# Substitutions in a nanobody against an Arthrobacter ANTAR domain protein

Target, an ANTAR domain-containing protein from Arthrobacter: MATRDDPPVPGRDDPAAAHALLDQQRETSRQLQAAVESRDLVGQAKGILMERHSITAEAAFALLQGQSSRRNSRLVDVAEQLIDPGPAERAETRPQRTRL

Starting binder, a 125-residue nanobody: DVQLVESGGGLVQPGGSLRLSCAASGRTSDIVQMGWFRQAPGKEREFVVAIWDNGVTNDAVSLEGRFTISRDNAKNTVYLQINSLRPEDTAVYYCASSEDEETSFRRDLEEIDYWGQGTLVTVSS

Modelled complex:
């Protein structure tokens, strides 16, 4: 049983308020999931650089930051391109082997 | 392009030190990574150390930290400080540069854009 100090539960007496609260919770959940996915992409890109260059995670992150600044791109966009540049970019800029 | 000119090589005694220089000229604004390699007689060219334009460095673990790279961006010059020289450090030392920061100097020699002509370091007893 809620005490008198508790605010009224939205939605008990107002179905529109309950729907609005659910929509807000869904939007918050989408934003949190996107943030988690963004941090996961940056982590994967750091791992690739750590392995490729035999450097620390801190140094790998600094390289990503340098790429982001040089390209004027968001860090997550640089990370995503490093992980999976897409079919057109693979064919044009990063073939499967060293090209002369 | 880019021209790389190494200097500072010579004859030194074991335990001594040397500082090599590599001056870059030409279209240097696109250089994002520079580094040093060496090639001893009868051996393949091997990675020594690299530096990115933001100061991040990478060195060969087998060299035990005796090789330190530094950079003077205003002069487009990198330096290699070699300490505690040993006879096995005798080699021609090459400067290298790349416009692609993702190129692994350690793994992808064939992707390196520009090389200097080399400077000989001889360590004798």
């Amino acid at each position: 049983m809620a005490t008198r100090d508790d605010p009224p539960v939205p939605g008990r007496d107002d179905p529109a308020a309950a729907h609005a609260l659910l929509d807000q919770q869904r939007e918050t959940s989408r934003q949190l999931q996107a943030a988690v996915e963004s941090r996961d992409l940056v982590g994967q890109a750091k791992g690739i650089l750590m392995e490729r260059h035999s450097i620390t995670a801190e140094a790998a992150f600094a390289l990503l930051q340098g790429q982001s600044s040089r390209r004027n791109s968001r860090l997550v966009d640089v990370a995503e391109q490093l992980i999976d540049p897409g079919p057109a970019e693979r064919a044009e800029t990063r073939p499967q082997r060293t090209r002369l | 392009d880019v021209q790389l000119v190494e200097s500072g090589g010579g004859l030194v005694q074991p335990g001594g030190s040397l500082r090599l220089s590599c001056a870059a000229s030409g279209r240097t604004s696109d250089i994002v990574q520079m580094g040093w390699f060496r090639q001893a007689p009868g051996k393949e060219r091997e990675f020594v150390v690299a530096i990115w334009d933001n100061g991040v460095t990478n060195d060969a673990v087998s060299l035990e930290g005796r090789f330190t790279i530094s950079r003077d961006n205003a002069k487009n010059t990198v330096y290699l400080q070699i300490n505690s020289l040993r006879p096995e450090d005798t080699a021609v030392y090459y400067c290298a540069s790349s416009e692609d920061e993702e190129t692994s100097f350690r793994r992808d020699l064939e992707e390196i854009d520009y090389w200097g002509q080399g400077t000989l370091v001889t360590v004798s007893s």

Residues are numbered sequentially along each chain, not by an antibody scheme. The site on the target included helical residues with nonpolar side chains (Ile48, Leu49, Ala59, Ala62, Leu63, Leu82) and polar or charged ones (Glu51, Arg52, His53, Gln67, Arg70). Loops added Ser54, Ile55, Arg94, Arg97 and Arg99. The nanobody met it mainly through CDR2 and CDR3.

All structures and binding effects here were computed, not measured. Each trial altered the incumbent, meaning the best design so far, and every substitution was in the binder.

## Trial 1

Applied to the starting binder, Trp52Phe was predicted to be neutral for binding. This CDR2 tryptophan lay against target His53 and Leu63, and phenylalanine reached both, so the smaller ring apparently sufficed. The backbones of binder Glu101 and Glu102 gained hydrogen bonds to target His53 and Arg52, but the starting design remained the incumbent.

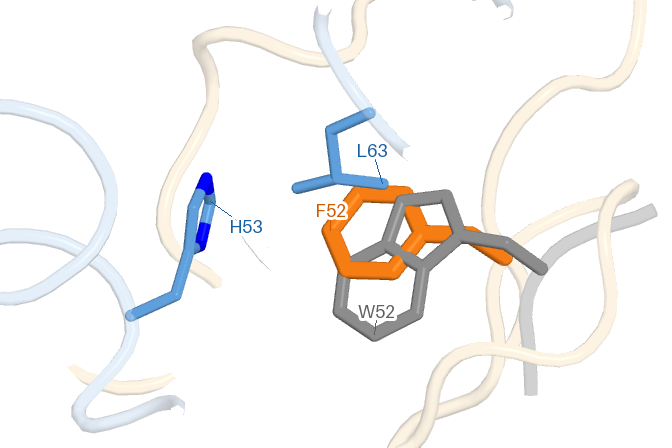
Trp52Phe beside target His53 and Leu63, with the old side chain in gray, the new one in orange and target residues in blue. Each close-up shows one of several predicted models, with close polar atoms joined by dashes; the text counts only contacts that most of the models share.

## Trial 2

Introducing Ser104Asp/Arg106Asp/Arg107Ile into CDR3 lowered predicted affinity, and the variant was dropped. Binder Ser104 had hydrogen-bonded to the backbone of target Arg52, binder Arg106 had touched target Ser54, and binder Arg107 had formed a salt bridge with target Glu51. The variant could not be placed reliably, though making this stretch acidic near Glu51 may have hurt.

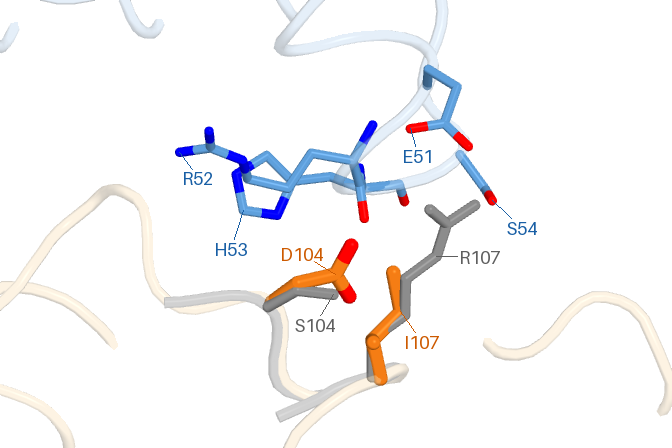
Arg107Ile and Ser104Asp, overlaid on the incumbent's pose, near target Glu51, Arg52, His53 and Ser54.

## Trial 3

Relative to the incumbent, Asp53Gln/Asn54Met/Glu101Arg made a far poorer predicted binder. Binder Asp53 in CDR2 and Glu101 in CDR3 had both paired with target Arg70, while binder Asn54 had bonded to the backbone of target Ala62. No dependable pose emerged. Removing both acids and adding a positive charge near Arg70 was a plausible cause.

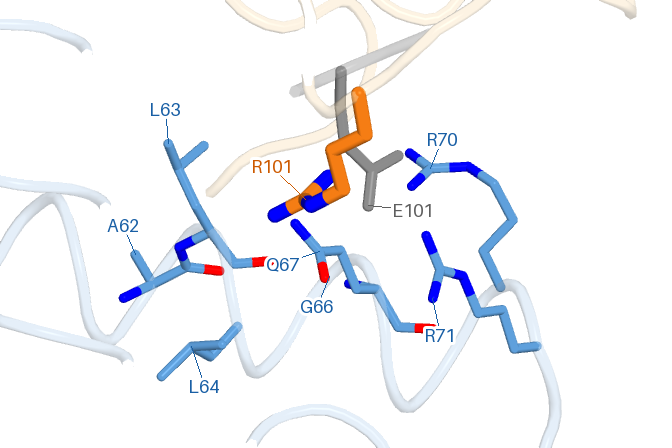
Glu101Arg, overlaid on the incumbent's pose, near target Leu63, Gln67, Arg70 and Arg71.

## Trial 4

Trp52Phe/Ser104Asn/Arg107Gly was predicted to come out level with the incumbent, which stayed. Binder Phe52 again met target His53 and Leu63. Binder Asn104 touched target Arg52 without serine's hydrogen bond, and Gly107 gave up the salt bridge to target Glu51. New hydrogen bonds from binder Glu101 and Glu102 may have compensated. The bridge thus looked dispensable, and unlikely to explain trial 2 alone.

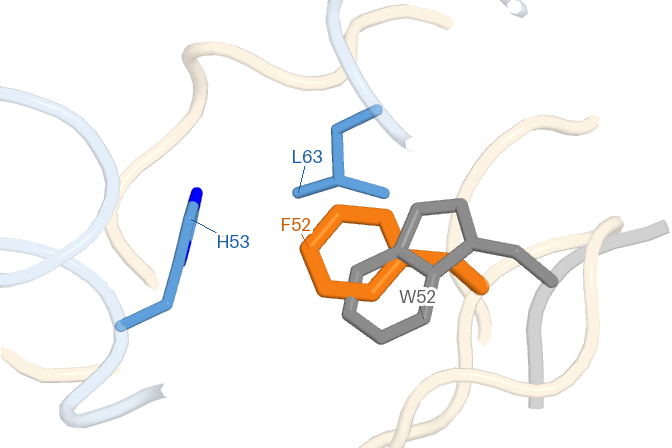
Trp52Phe beside target His53 and Leu63.

## Trial 5

Glu111Gln made predicted binding no different and was not kept. Neither side chain at this CDR3 position held a steady contact with the target, so removing the charge had little to disturb in this pose.

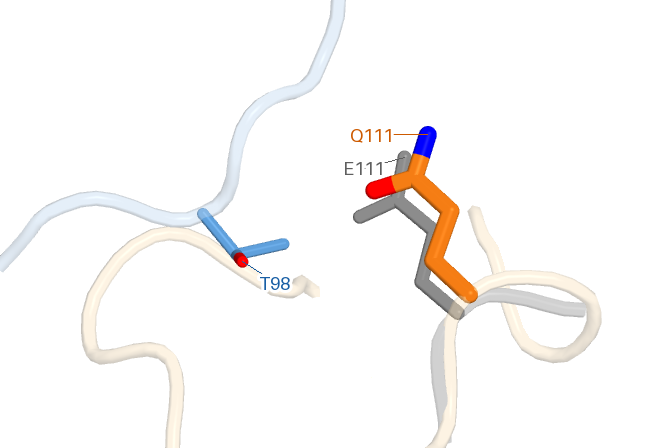
Glu111Gln near target Thr98.

## Trial 6

Asn54Phe/Asn58Pro/Arg107Lys was predicted to be detrimental to binding. The two CDR2 asparagines had hydrogen-bonded to the target backbone at Ala62 and His53, which neither new side chain could do. Lysine preserved the charge that had faced target Glu51, making the CDR2 changes likelier suspects, but the modelled complex was too uncertain to tell.

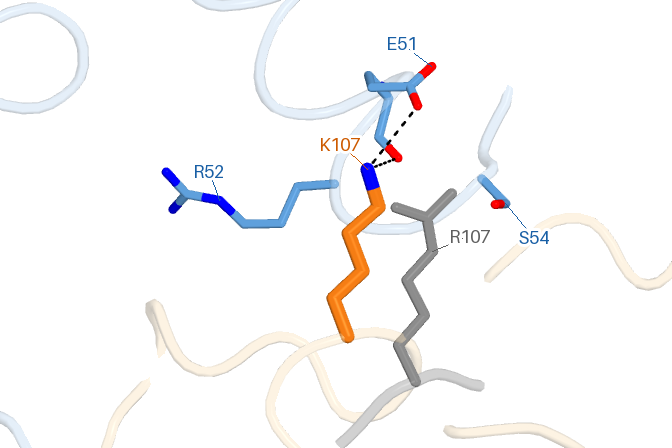
Arg107Lys near target Glu51, Arg52 and Ser54.

## Trial 7

Introducing Asn58Gly/Asp100Pro/Ser104Asp sharply lowered predicted affinity. The replaced residues had bonded to the backbones of target His53 and Arg52 and, through binder Asp100, formed a salt bridge with target Arg94. The new contacts could not be established. Glycine loosens a backbone and proline constrains it, so both CDR2 and CDR3 may also have changed shape.

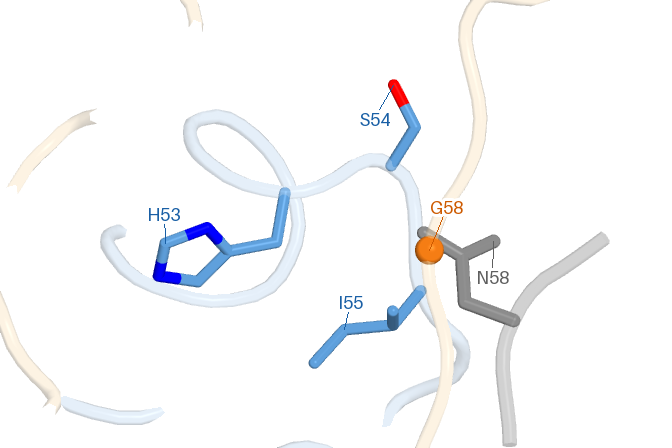
Asn58Gly, overlaid on the incumbent's pose, near target His53, Ser54 and Ile55.

## Trial 8

Against the incumbent, Glu102Tyr gave an equivalent predicted binder and was set aside. The CDR3 glutamate had formed salt bridges with target Arg71 and Arg94. Tyrosine instead nestled against target Leu49, Gln67 and Leu82, while its backbone bonded to target Arg52 and His53. Binder Asn54, Val56 and Asn58 each lost a contact, so the gains and losses seemed to cancel.

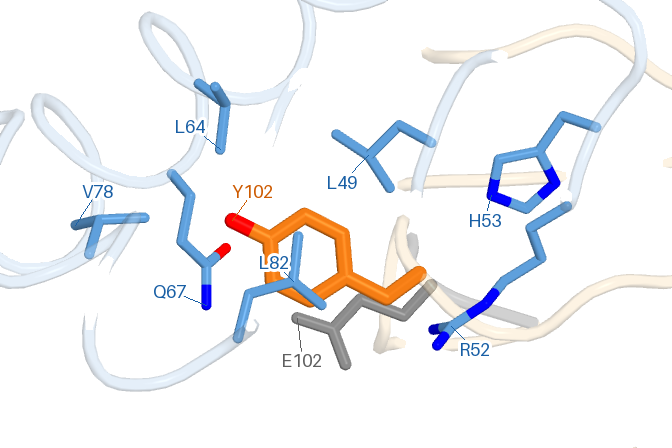
Glu102Tyr among target Leu49, Arg52, His53, Gln67 and Leu82.

## Trial 9

Ser29Phe/Gln33Ala/Glu101Ile was expected to finish level with the incumbent and was not adopted. In CDR1, Phe29 gained contact with target Arg70, while position 33 made no steady contact either way. Binder Ile101 traded the Arg70 salt bridge for packing against target Leu63, Leu64 and Leu82, and the pose shifted. A hydrophobic side chain could apparently be accommodated there.

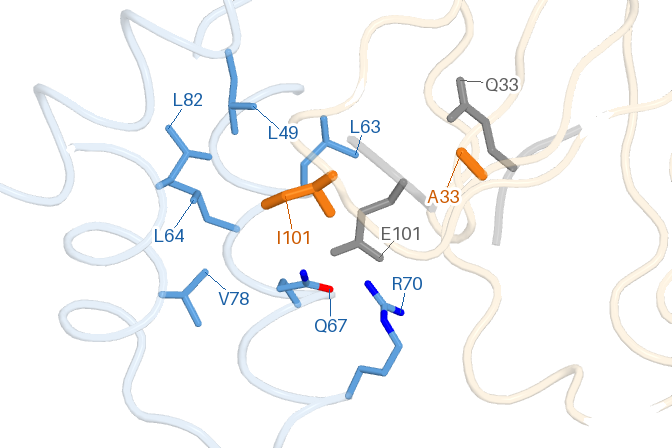
Glu101Ile and Gln33Ala, with target Leu63, Leu64, Gln67, Arg70 and Leu82.

## Trial 10

Asn54Ser/Ser104Lys/Glu110Tyr weakened predicted binding and was discarded. Binder Asn54 and Ser104 had bonded to the target backbone, whereas Glu110 in CDR3 had no steady partner. Lysine might have been repelled by target Arg52, but without a trustworthy pose the cause remained open.

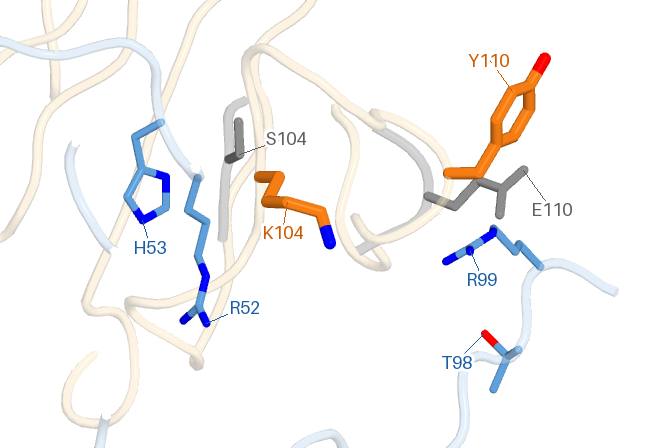
Ser104Lys and Glu110Tyr near target Arg52, His53, Thr98 and Arg99.

## Trial 11

Applied together, Trp52Phe/Asn58Ser/Glu102Tyr was predicted to benefit binding, and all three entered the new incumbent. Binder Phe52 kept its packing, and Ser58 kept the hydrogen bond to the backbone of target His53. Binder Tyr102 exchanged its salt bridges for packing against target Arg52 and Leu82 and hydrogen bonding to Arg52. Nearby, binder Asp108 gained a salt bridge with that arginine.

Trp52Phe and Glu102Tyr had each been neutral alone, and Asn58Ser was never tried alone. The gain could therefore have come from the serine or from the combination.

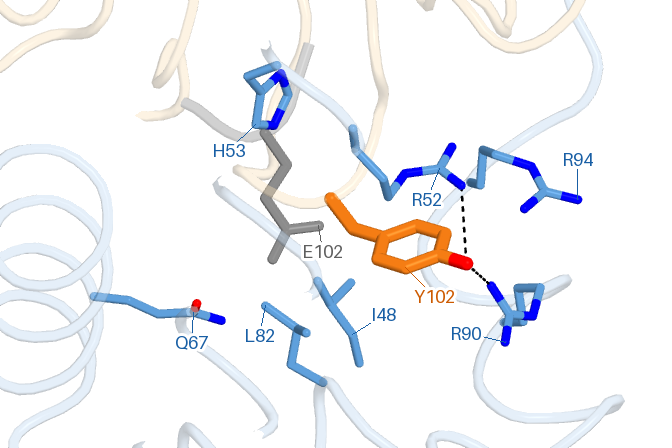
Glu102Tyr among target Ile48, Arg52, His53 and Leu82.

## Trial 12

Introducing Tyr102Thr/Thr103Val/Arg107Tyr into CDR3 reduced predicted affinity, so the incumbent stood. Binder Thr102 still reached target Leu82 but lost tyrosine's contacts with target Arg52, perhaps because it was too short to span both. Binder Tyr107 lost the salt bridge to target Glu51, and position 103 stayed peripheral. Either loss could have contributed.

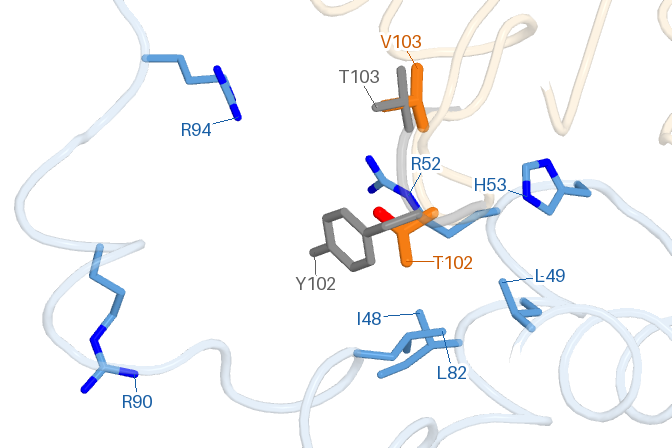
Tyr102Thr and Thr103Val near target Ile48, Arg52, His53, Leu82 and Arg94.

## Trial 13

Relative to the incumbent, Glu101Leu made a better predicted binder and was carried forward. Leucine gave up the salt bridge with target Arg70, kept the backbone hydrogen bond to target His53 and the contact with Gln67, and added packing against Leu63. The pose shifted, and binder Val32 left Arg70.

Because this substitution came alone, the gain belonged to it. Covering nonpolar surface was probably worth more here than an ion pair, which must compete with water. Isoleucine had only tied in trial 9, but with a different shape and different accompanying substitutions.

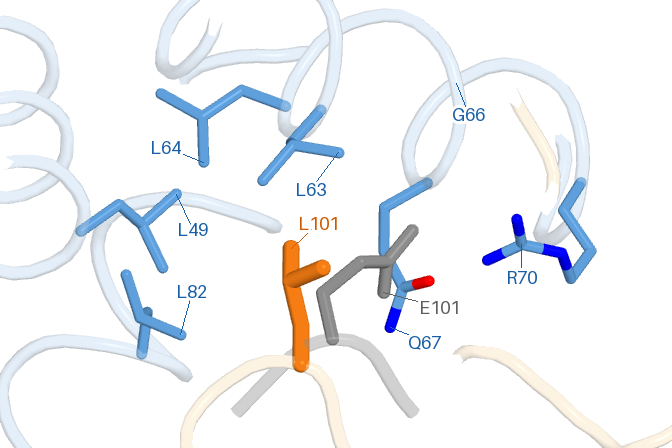
Glu101Leu among target Leu63, Leu64, Gln67 and Arg70.

## Trial 14

Thr57Leu/Thr103Val/Glu110Asp was predicted to come out ahead and became the incumbent. Binder Leu57 in CDR2 only grazed target Ile55, Val103 only brushed target His53 and Arg94, and Asp110 had no steady contact. The pose moved, and binder Asp59 formed a backbone-to-backbone hydrogen bond with target His53 as binder Ser58 lost its own bond there. The new side chains' contacts did not explain the gain, and none could be credited individually.

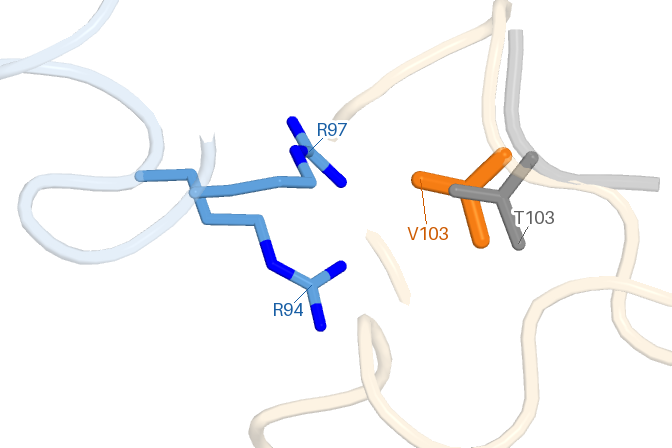
Thr103Val near target Arg94 and Arg97.

## Trial 15

Val103Glu/Asp108Trp/Asp113Glu made predicted binding much weaker and was rejected. Of these CDR3 residues, only Asp108 had held a firm contact, its salt bridge with target Arg52. Replacing that small acid with a bulky ring may have been costly, although the variant yielded no reliable complex to inspect.

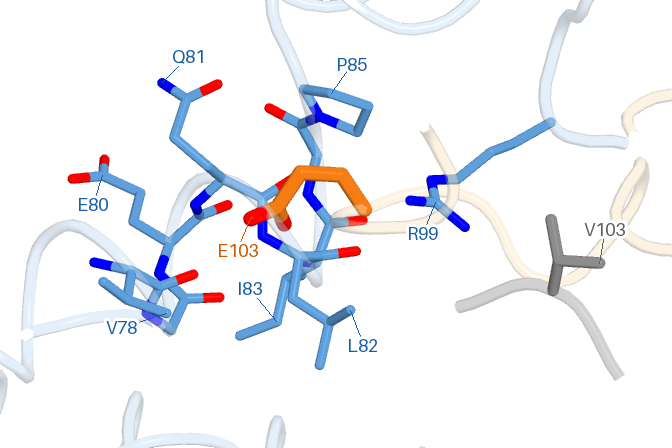
Val103Glu, overlaid on the incumbent's pose, near target Gln81, Leu82, Ile83 and Arg99.

## Trial 16

Phe52Ile/Leu101Phe/Ile112Thr was predicted to be detrimental, leaving the incumbent in place. Binder Ile52 still met target His53 and Leu63, Phe101 extended leucine's packing to target Leu64 and Leu82, and position 112 had no steady contact before or after. The broader packing did not account for the decline. Losing the ring at 52, crowding at 101 or altered support for CDR3 were all possible.

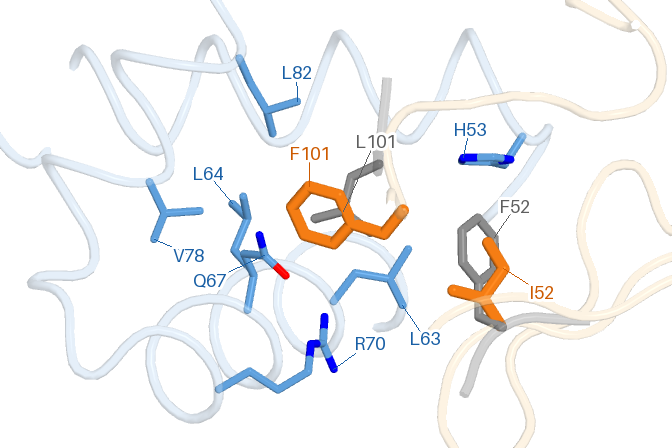
Leu101Phe and Phe52Ile among target His53, Leu63, Leu64, Gln67 and Leu82.

## Trial 17

Introducing Phe52Asp/Val103Ser/Asp108Tyr greatly lowered predicted affinity, and the variant could not be positioned with confidence. It put a charge where binder Phe52 had covered target His53 and Leu63, and removed the acid that paired with target Arg52. Both changes seemed ill suited to their surroundings, while binder Val103 had had little contact to lose.

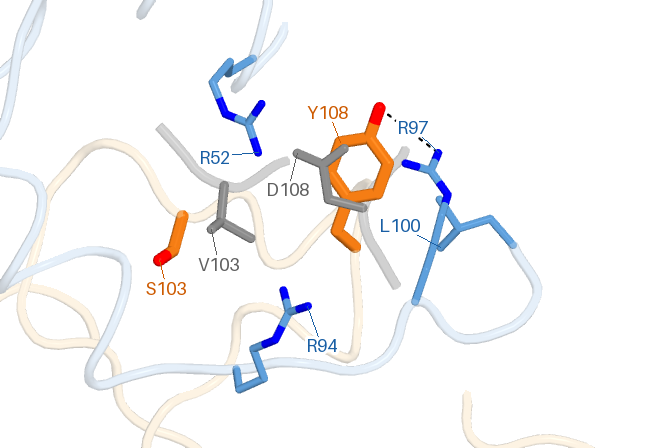
Asp108Tyr and Val103Ser, overlaid on the incumbent's pose, near target Arg52, Arg94 and Arg97.

## Trial 18

Compared with the incumbent, Phe52Trp/Leu101Glu/Tyr102Glu, which restored three starting residues, gave a far poorer predicted binder. Binder Trp52 packed as phenylalanine had. The glutamates formed salt bridges with target Arg70 and Arg71, but gave up packing against target Ile48, Arg52, Leu63, Leu82 and Arg99, along with backbone hydrogen bonds. The pose shifted, and binder Asp59 and Asp108 lost their partners. Ion pairs apparently could not replace that close fit.

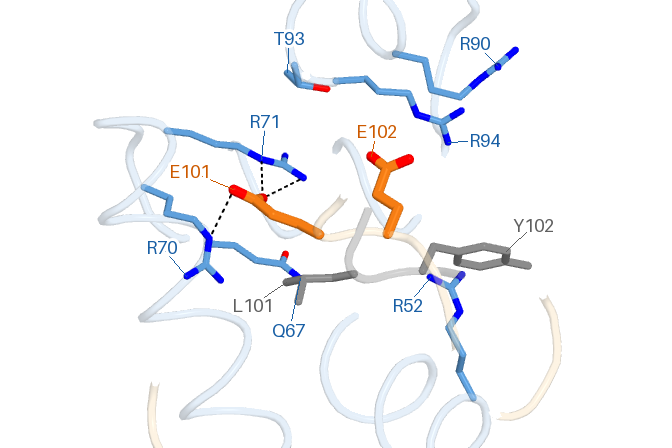
Tyr102Glu and Leu101Glu near target Arg52, Gln67, Arg70 and Arg71.

## Trial 19

Asp30Leu was expected to come out level with the incumbent and was not retained. The CDR1 aspartate had only skimmed target Arg70, and leucine made no steady contact, so little changed at the interface.

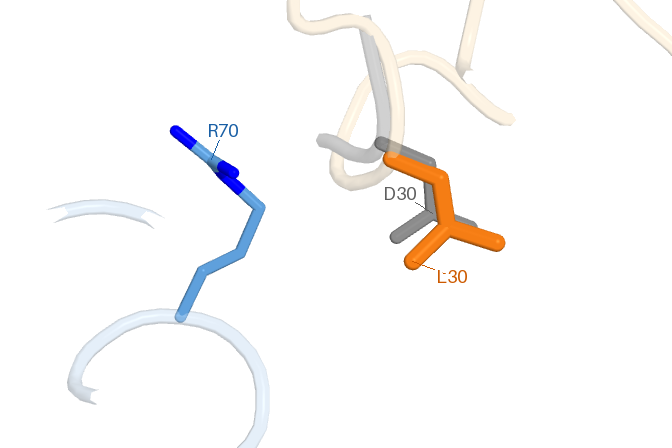
Asp30Leu near target Arg70.

## The final design and what the target wants

The best design was the one from trial 14: DVQLVESGGGLVQPGGSLRLSCAASGRTSDIVQMGWFRQAPGKEREFVVAIFDNGVLSDAVSLEGRFTISRDNAKNTVYLQINSLRPEDTAVYYCASSEDLYVSFRRDLDEIDYWGQGTLVTVSS

It carried Trp52Phe/Thr57Leu/Asn58Ser/Glu101Leu/Tyr102 in place of Glu102, together with Thr103Val/Glu110Asp. It was predicted to bind far better than the start, with moderate confidence in the modelled interface.

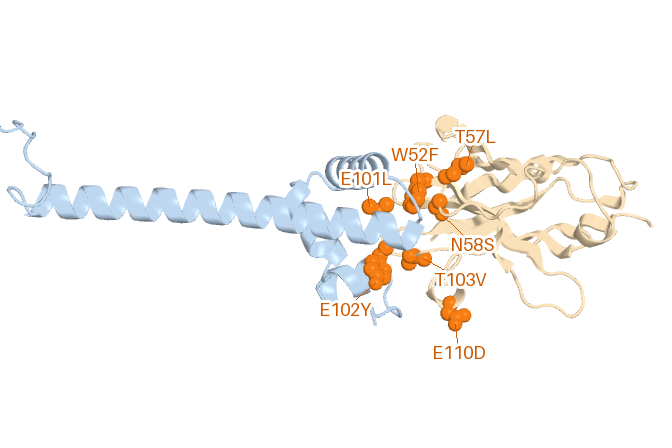
The final complex, with the target in pale blue, the binder in pale orange and the side chains that differ from the start as orange spheres.

The predictions favored a largely nonpolar center, despite the target's many arginines. Binder position 52 suited an aromatic ring against target His53 and Leu63. Position 101 suited leucine against target Leu63 and Gln67, the only gain traced to a single substitution. Tyrosine at 102, neutral alone but part of an improved combination, spanned target Ile48, Arg52, Leu82 and Arg99. Hydrogen bonds from the backbones of binder residues 59, 101 and 102, and from Ser104, tied this center to target Arg52 and His53.

Around it, the favored design used acids: binder Asp53 with target Arg70, Asp108 with Arg52, Asp100 with Arg97 and Arg99, and Glu111 with Arg97. Their individual worth in this pose was untested, and the bridge from binder Arg107 to target Glu51 had earlier proved expendable in the models.

The predictions argued against returning to glutamates at binder positions 101 and 102. They also disfavored variants with a charge at 52 or 104, a bulky ring at 108, arginine at 101, or proline at 58 or 100, although each of those came with other substitutions and could not be blamed alone.